Mutational analysis of an antibody Fv designed against a staphylococcal ribosomal-protein-serine N-acetyltransferase

The chosen site on ribosomal-protein-serine N-acetyltransferase from Staphylococcus poses a mixed chemical problem. It combines a helix bearing aromatic, aliphatic and acidic side chains with an adjoining loop and strand, so a binder must cover nonpolar surface without leaving buried polar groups unpaired. All structures and changes in binding described here are computational predictions, unconfirmed by measurement.

Target sequence: MIAYTKVLIKYVFEEFDINRVEIQMSTRNPKSRAIPERLGFTQEGVLRSNERLRGEFSDSYVYSLLRDEYEAVKEE

Starting design: VH: QVQLVQSGAEVKKPGSSVKVSCKASGYTFTDYNIHWVRQAPGQGLEWIGVIVPLVSLIAYNQKFKGRATITADKSTSTAYMELSSLRSEDTAVYYCARSPPFTPDGFVDLDVWGQGTLVTVSS VL: QIQLTQSPSSLSASVGDRVTITCSASSSKSDIYWYQQKPGKAPKAWIYKTSNLHSGVPSRFSGSGSGTDYTLTISSLQPEDFATYYCQQPGSGLGTFGGGTKVEIK

Here is the predicted structure of the unmutated complex.
């Protein structure tokens, strides 16, 4: 999953003129945080009661990566 | 058959928010990406942003910074776009459209479009 | 900022005419894509990767170009071809579309 997400980030920054990308995930799946954290994303917050899972609402982590941050590490 | 079906037309007041849904059927939802594009009356197409549902990766056109929120619910194969702090210039038809996976060898054409959702912002 | 310039913005033509629409990009980074849109309808994917027709697109349509200059050509215009055509170059910033070319009956 991390290698696949790295390809997506490269594609999105290089094919679209954008300054930031986001990754969101349920707080009920905290192990998924490893992906954005290993890829150098910054946690910007938690969206309260953002999605329904199995009939119950759950919060979501919001992570972001900026173009300058991507450019600084993409060749390493 | 592959289909994107959007929620119905909405009339909103300035300063409010709107959330448009886009339900996918006829394919594996996480195999394709969902883009949002709008078209003001008599105007061209304007890209709002994209979500990669498999990993919930999201990118936005900076023009909509802080006002647009794109999400997806994989369990219902539905994407959403919410636009807040609405102004009269946000009056437009809002489309969802899918594209193939982002790969080095891939292409990003918007191959299937929803029917569009008219959002009218008036005082 | 990368921009796509379509020309003309509109044109009038008769059934049977040869029609050429241009799309000029400020970058030669990637191929372009064409969409057809009829009034009141969603756009349809029409030509992908510069010259490839999507399924169901009539063979009177063709696409060509390289670098920064691309064209969509209709060899013999038919009544169902009256529409607005948009180009898109994914690598041209913002995933943007050209301004569109409206093809009208003369």
């Amino acid at each position: 999953m991390i290698a696949y997400t790295k390809v997506l980030i490269k594609y999105v920054f290089e094919e679209f003129d954008i300054n930031r990308v986001e990754i969101q995930m349920s707080t009920r799946n905290p192990k998924s945080r490893a992906i954005p954290e290993r890829l150098g994303f910054t946690q910007e917050g938690v969206l309260r009661s953002n999605e329904r899972l199995r009939g119950e609402f759950s919060d979501s982590y919001v992570y972001s990566l900026l173009r300058d941050e991507y450019e600084a590490v993409k060749e390493e | 058959q592959v289909q994107l079906v959007q929620s119905g037309a909405e009339v909103k007041k300035p300063g409010s928010s709107v959330k448009v849904s886009c339900k996918a059927s006829g394919y594996t939802f996480t195999d394709y990406n969902i883009h949002w594009v709008r078209q003001a009356p008599g105007q061209g197409l304007e890209w709002i942003g994209v979500i990669v549902p498999l990993v919930s990766l999201i990118a936005y056109n900076q023009k909509f910074k802080g006002r647009a929120t794109i999400t997806a619910d994989k369990s219902t194969s539905t994407a959403y776009m919410e636009l807040s702090s609405l102004r009269s210039e946000d009056t437009a038809v809002y489309y969802c459209a899918r594209s193939p996976p982002f790969t080095p060898d891939g292409f990003v054409d918007l191959d299937v479009w929803g029917q569009g959702t008219l959002v009218t912002v008036s005082s | 900022q990368i921009q796509l310039t379509q020309s003309p913005s509109s044109l009038s033509a008769s059934v049977g005419d040869r029609v050429t629409i241009t799309c000029s990009a400020s970058s030669s980074k990637s191929d372009i894509y064409w969409y057809q849109q009829k009034p009141g309808k969603a756009p349809k994917a029409w030509i992908y990767k510069t010259s490839n027709l999507h399924s169901g697109v009539p063979s009177r349509f063709s696409g060509s170009g390289s670098g920064t200059d691309y064209t969509l050509t209709i060899s013999s215009l038919q009544p169902e071809d009256f529409a607005t055509y948009y180009c898109q170059q994914p690598g041209s910033g913002l995933g943007t579309f050209g301004g569109g070319t409206k093809v009208e009956i003369k």

Residues are numbered sequentially along each chain, not by an antibody scheme. Each mutant is made from, and compared with, the best design so far.

Mutant 1. Heavy-chain p.Phe107Leu gives a predicted gain and is carried forward. Neither side chain at this CDR-H3 position makes a persistent contact with the target, so the contacts do not explain the gain.

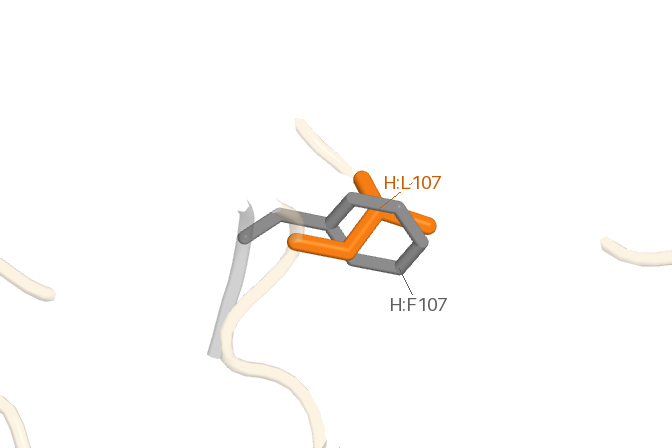
Heavy-chain p.Phe107Leu, with the old side chain gray and the new one orange; target residues, blue in close-ups, are too distant to appear here. The close-ups each come from a single predicted structure, whose polar contacts are dashed; the text goes by what most predictions agree on, which may be fewer bonds.

Mutant 2. Heavy-chain p.Val50Ile/p.Ser56Asp is predicted to be deleterious and is discarded. In CDR-H2, Ile50 only grazes target Phe16, while Asp56 loses the main-chain hydrogen bond that serine makes with target Gln24. A carboxylate near target Glu22 may be unfavorable, but the two mutations' effects are not separated.

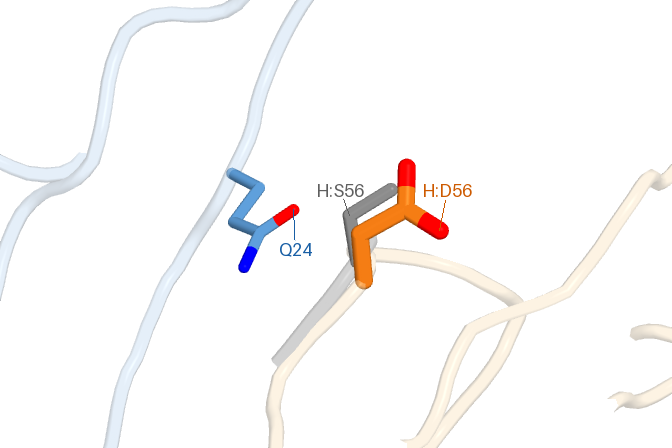
Heavy-chain p.Ser56Asp with target Gln24.

Mutant 3. Heavy-chain p.Ile58Val/light-chain p.Pro90His is predicted to be neutral and is not retained. The shorter heavy-chain Val58 keeps the backbone bond to target Glu22 but no longer rests against Gln24. New packing, of light-chain His90 against target Phe16 and heavy-chain Leu57 against target Val21, may compensate.

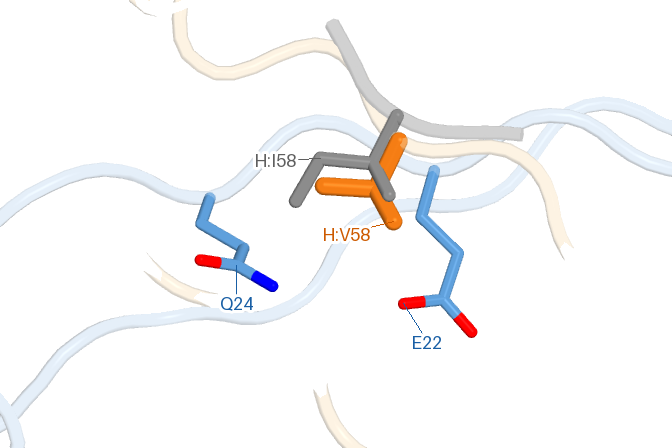
Heavy-chain p.Ile58Val with target Glu22 and Gln24.

Mutant 4. Heavy-chain p.Leu54Ile/light-chain p.Pro90Ala is about equal by the score and is not adopted. Either isomer at heavy-chain 54 lies against target Tyr4, and light-chain Ala90, like proline, only brushes target Glu15. An added contact between light-chain Leu94 and target Tyr11 brings no evident advantage.

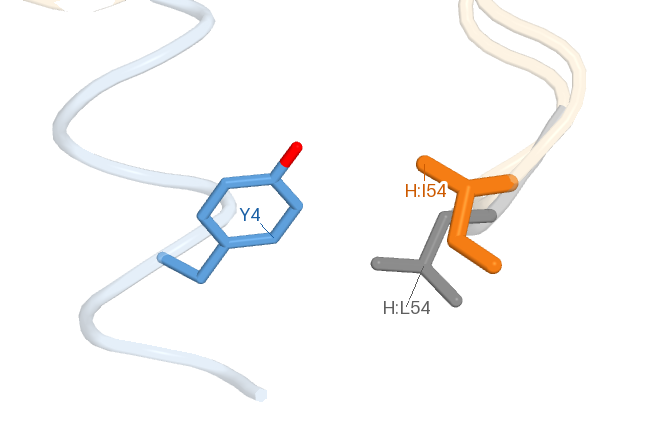
Heavy-chain p.Leu54Ile with target Tyr4.

Mutant 5. Heavy-chain p.Val50Ile/light-chain p.Gly91Met produces a predicted loss and is dropped. Met91 in CDR-L3 packs against target Glu14 and Glu15 and still hydrogen-bonds to Glu15 through its backbone, while heavy-chain Ile50 scarcely reaches target Phe16. The contacts offer no clear cause for the loss.

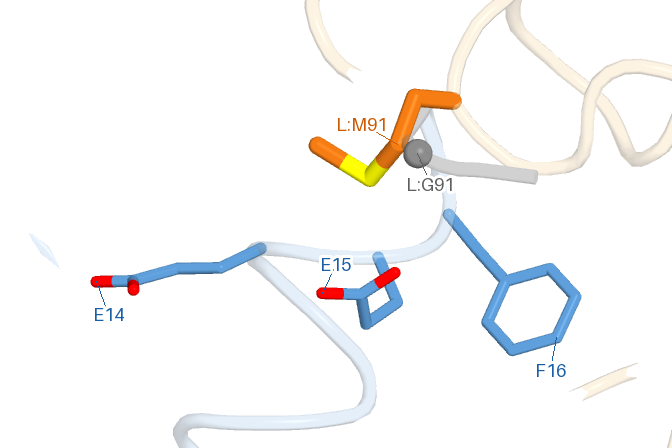
Light-chain p.Gly91Met with target Glu14, Glu15 and Phe16.

Mutant 6. Heavy-chain p.Val50Ile alone is inferior by the score, so valine stays. Neither residue engages the target consistently, but heavy-chain Phe102 loses its contact with target Val12. The extra methyl group may disturb neighboring binder residues, and could also contribute to the losses in mutants 2 and 5.

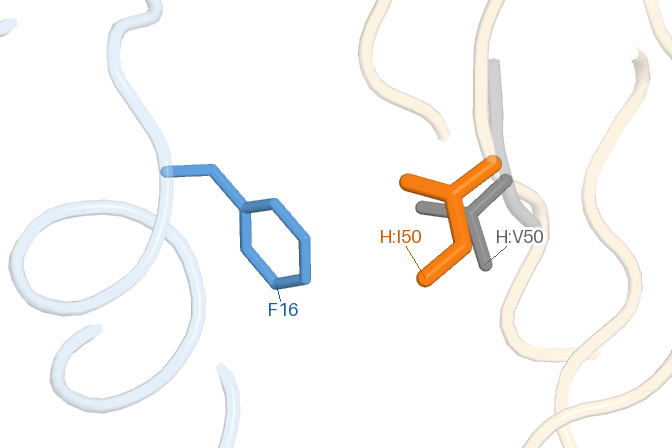
Heavy-chain p.Val50Ile with target Phe16.

Mutant 7. Heavy-chain p.Ile58Arg/light-chain p.Pro90Arg yields essentially no predicted change and is not kept. Heavy-chain Arg58 preserves the backbone bond to target Glu22, packs against Glu22 and Gln24, and adds a hydrogen bond to Gln24, as does heavy-chain Ser56. Light-chain Arg90 forms a salt bridge with target Glu15. The cost of desolvating and ordering the arginines may cancel these additions.

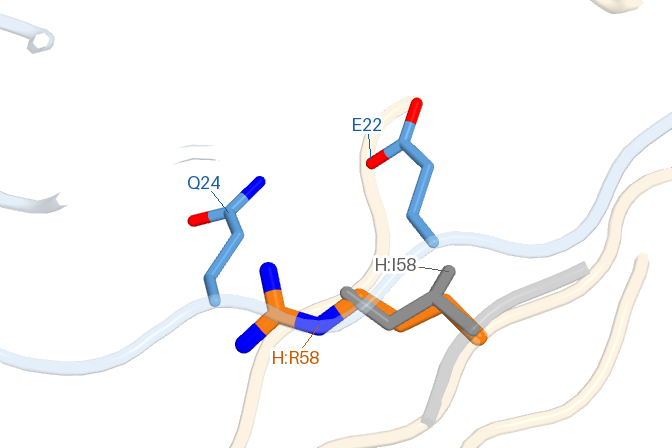
Heavy-chain p.Ile58Arg with target Glu22 and Gln24.

Mutant 8. Heavy-chain p.Val52Leu is predicted to be deleterious and is set aside. Valine in this CDR-H2 position contacts target Leu8, and leucine reaches Val12 as well. The loss despite wider contact suggests that the compact, branched valine fits better against the helix.

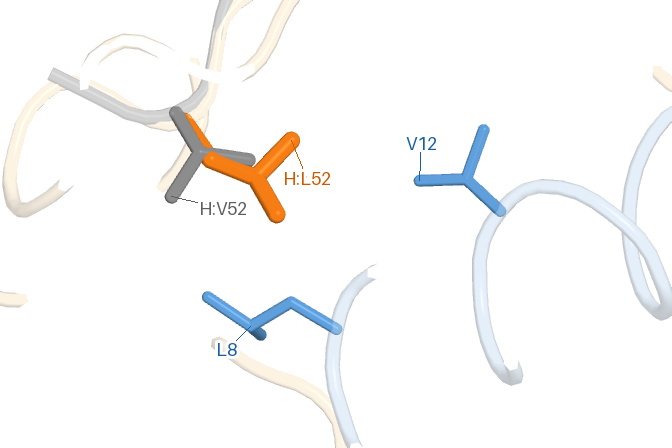
Heavy-chain p.Val52Leu with target Leu8 and Val12.

Mutant 9. Heavy-chain p.Val55Leu/p.Leu57Ser causes a large predicted loss and is rejected. Beforehand, heavy-chain Val55 contacts target Met1, and heavy-chain Leu57 contacts target Ile23. The mutant cannot be placed reliably on the target, so its contacts are unknown. Serine plausibly removes a hydrophobic anchor, although added bulk at position 55 could also be responsible.

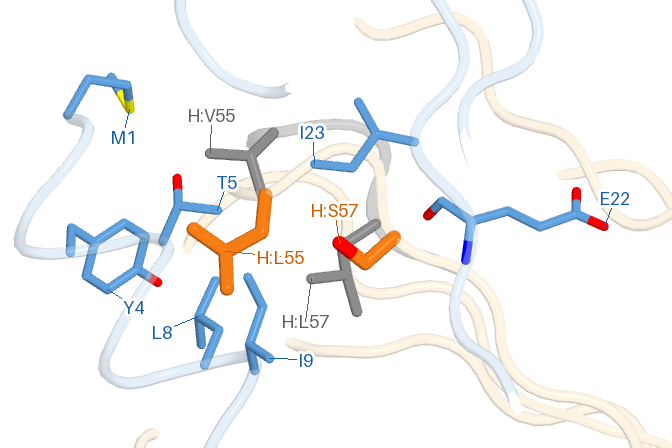
Heavy-chain p.Val55Leu/p.Leu57Ser, superposed on the earlier design's pose, with target Met1, Tyr4, Thr5, Leu8, Ile9, Glu22 and Ile23.

Mutant 10. Light-chain p.Leu94Gly/p.Gly95Leu is predicted to be beneficial and becomes the best design so far. In the old CDR-L3, Leu94 only skims target Glu15 and Phe16, and Gly95 has no stable contact. Now light-chain Gly94 bonds to the backbone of target Phe16, and light-chain Leu95 packs against that residue. Light-chain Gly93 also gains main-chain bonds with target Phe16 and Asp17, and heavy-chain Ala59 meets target Ile18. Shifting the leucine by one position appears to let the backbones pair while supplying nonpolar cover for the aromatic ring.

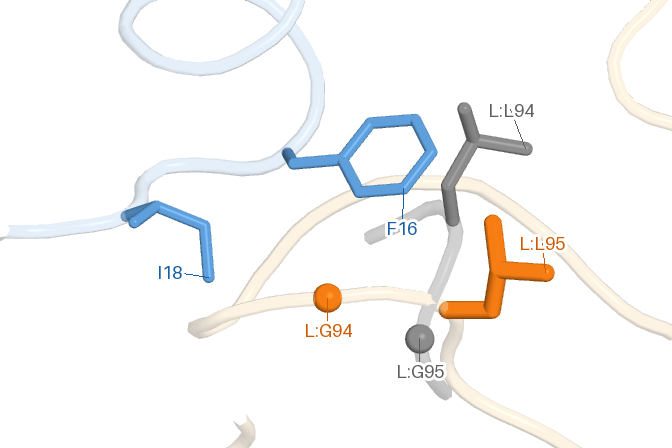
Light-chain p.Leu94Gly/p.Gly95Leu with target Phe16 and Ile18, the old binder superposed on the new pose.

Mutant 11. Light-chain p.Pro90Gly/p.Gly91Ser is far inferior by the score and is discarded. Position 90 gives up its packing against target Phe16, and position 91 its backbone bond to target Glu15. Also lost are the contacts of heavy-chain His35 with target Phe16, heavy-chain Val108 with target Tyr11, and light-chain Gly93 with target Asp17. Removing proline's rigidity, glycine's freedom or both probably reshapes CDR-L3.

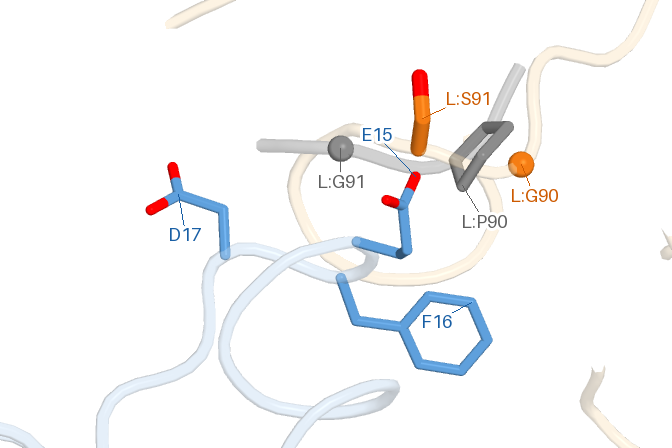
Light-chain p.Pro90Gly/p.Gly91Ser with target Glu15, Phe16 and Asp17.

Mutant 12. Heavy-chain p.Thr103Glu/p.Leu107Phe is predicted to be neutral and is not carried forward. Position 103 remains at the margin of target Tyr11, and position 107 still lacks a lasting contact. Reversing mutant 1 has no apparent cost in this combination, so leucine's advantage may depend on context.

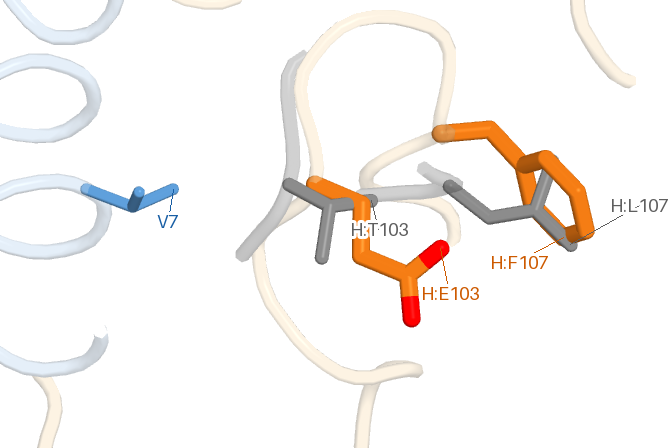
Heavy-chain p.Thr103Glu/p.Leu107Phe with target Val7.

Mutant 13. Heavy-chain p.His35Trp/p.Gly106Leu brings a predicted loss and is dropped. Trp35 in CDR-H1 contacts target Phe16 as histidine does, Leu106 in CDR-H3 reaches target Glu15, and heavy-chain Leu57 gains target Leu8 and Val21. However, heavy-chain Trp47 and Val108 part from target Phe16 and Tyr11, respectively, and light-chain Gly91 loses its backbone bond to target Glu15. The added bulk seems to displace established interactions.

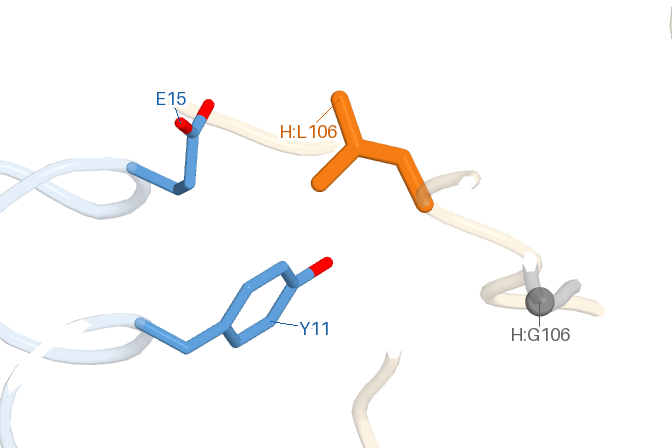
Heavy-chain p.Gly106Leu with target Tyr11 and Glu15, the old binder superposed on the new pose.

Mutant 14. Heavy-chain p.Thr103Glu/light-chain p.Gly94Leu is predicted to be strongly deleterious and is rejected. Light-chain Leu94 trades the backbone bond to target Phe16 for glancing contact with Asp17 and Ile18. Heavy-chain His35 and Trp47 both lose target Phe16, and Trp47 also loses target Ile18. New packing by heavy-chain Leu57 and Tyr60 does not compensate. Because heavy-chain Glu103 remains peripheral and is tolerated in mutant 12, removal of the glycine is the likelier cause.

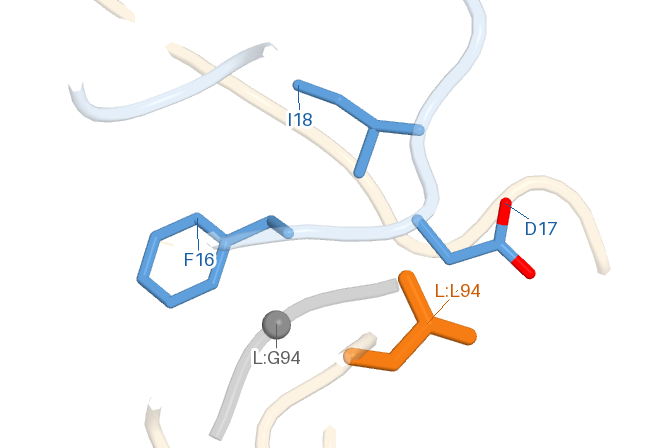
Light-chain p.Gly94Leu with target Phe16, Asp17 and Ile18.

Mutant 15. Heavy-chain p.Val55Trp/p.Ser56Asn is inferior by the score and is not kept. In CDR-H2, Trp55 extends beyond target Met1 and Tyr4 to Leu8 and Ile35, while Asn56 keeps the backbone bond to target Gln24 but loses the packing there. Heavy-chain Leu57 gains target Val21, but heavy-chain Leu54 leaves target Tyr4. The indole may crowd the loop, although neither mutation is tested alone.

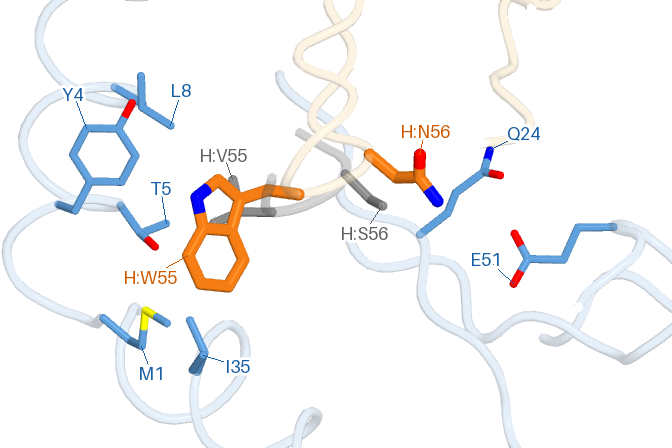
Heavy-chain p.Val55Trp/p.Ser56Asn with target Met1, Tyr4, Thr5, Leu8, Gln24, Ile35 and Glu51.

Mutant 16. Light-chain p.Gly91Asp gives a large predicted loss, so glycine stays. The main-chain bond to target Glu15 disappears, leaving only faint contact with Glu15 and Phe16. Methionine and serine here also occur in inferior mutants, suggesting that side chains are poorly accommodated. Aspartate may add repulsion from this acidic stretch of the target.

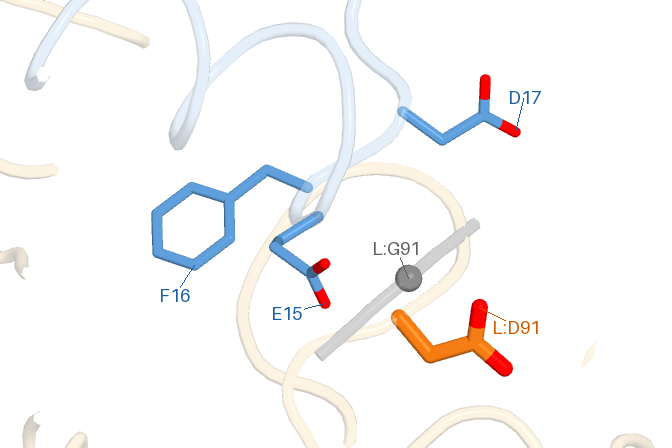
Light-chain p.Gly91Asp with target Glu15, Phe16 and Asp17.

Mutant 17. Heavy-chain p.Ser56Gly/p.Val108Ala is superior by the score and is carried forward. Heavy-chain Gly56 keeps the backbone bond to target Gln24 without serine's packing, and heavy-chain Ala108 only brushes target Tyr11, against which valine packs. Heavy-chain Leu107 now contacts Tyr11, heavy-chain Leu57 shifts from target Ile23 to Leu8 and Val21, and heavy-chain Phe102 releases target Val12 and Phe16. Smaller side chains may let the loops settle more favorably on the helix, but neither mutation can be credited separately.

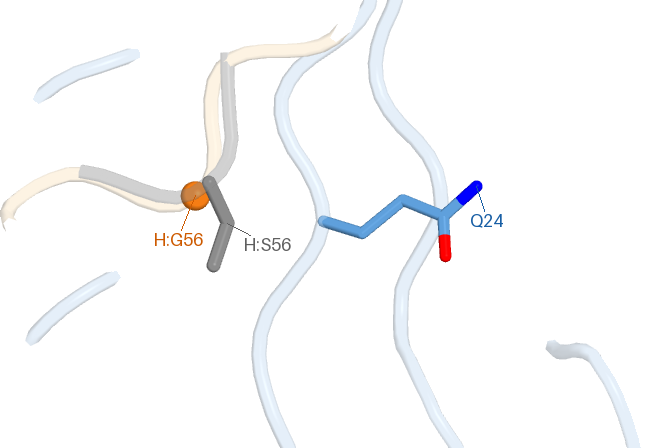
Heavy-chain p.Ser56Gly with target Gln24.

Mutant 18. Heavy-chain p.Asp105Glu/light-chain p.Ser30Arg is predicted to be neutral and is not adopted. Either acid at heavy-chain 105 only grazes target Tyr11. In CDR-L1, Arg30 replaces serine's hydrogen bond to target Glu15 with a salt bridge and packing, and bonds to the backbone of target Glu14. Desolvation, or the lost contact between heavy-chain Leu57 and target Leu8, may offset these interactions.

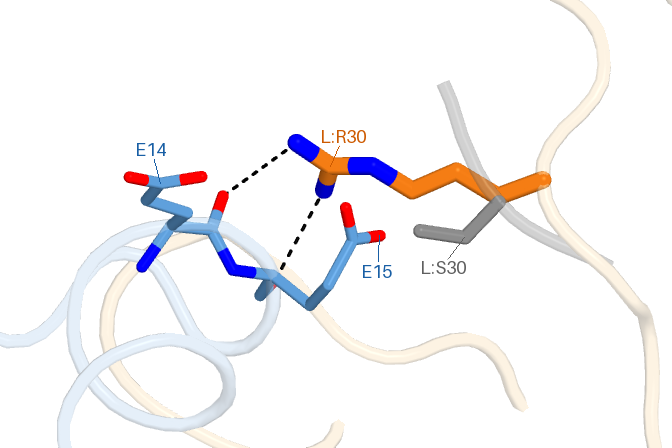
Light-chain p.Ser30Arg with target Glu14 and Glu15.

The best design overall is mutant 17, which carries heavy-chain p.Ser56Gly/p.Phe107Leu/p.Val108Ala and light-chain p.Leu94Gly/p.Gly95Leu. It is far superior to the starting design by the score, and its interface is predicted with confidence.

Final design: VH: QVQLVQSGAEVKKPGSSVKVSCKASGYTFTDYNIHWVRQAPGQGLEWIGVIVPLVGLIAYNQKFKGRATITADKSTSTAYMELSSLRSEDTAVYYCARSPPFTPDGLADLDVWGQGTLVTVSS VL: QIQLTQSPSSLSASVGDRVTITCSASSSKSDIYWYQQKPGKAPKAWIYKTSNLHSGVPSRFSGSGSGTDYTLTISSLQPEDFATYYCQQPGSGGLTFGGGTKVEIK

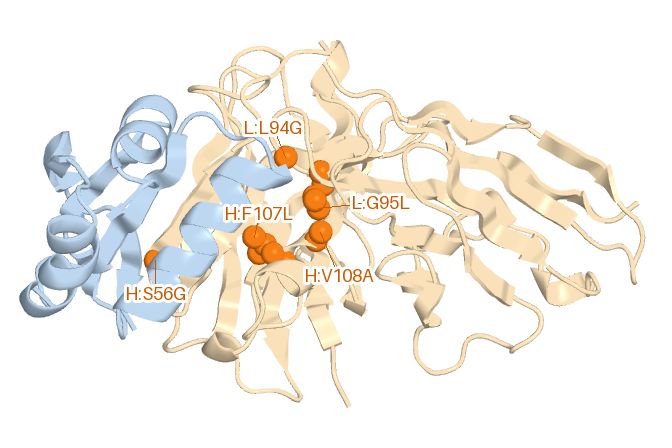
The final complex, with the target pale blue, the binder pale orange and side chains that differ from the start as orange spheres.

Against this target, the predictions favor backbone pairing on either side of a closely fitted hydrophobic patch. Light-chain Gly91, Gly93 and Gly94 bond to the main chain of target Glu15 through Asp17, with glycine preferred at 91 and apparently at 94. Heavy-chain Gly56 and Ile58 pair with the target strand at Gln24 and Glu22, and position 58 appears to accept varied side chains. Target Phe16 is enclosed by ring-bearing and aliphatic residues: heavy-chain His35, Trp47 and Leu107, and light-chain Pro90 and Leu95. Nonpolar residues of modest size, heavy-chain Val52, Leu54, Val55, Leu57, Pro104 and Leu107, cover the target's N-terminus and helix, while light-chain Lys29 and Ser30 provide polar contacts to target Glu14 and Glu15.

The predictions disfavor larger residues at heavy-chain 50 and 52, and side chains at light-chain 91 and probably 94. On the evidence of paired mutations only, they also disfavor bulk at heavy-chain 35, 55 and 106, and a small polar residue at heavy-chain 57. Added salt bridges to target Glu15 bring no net predicted gain in the combinations tried, so preserving backbone pairing and fit takes priority over adding contacts.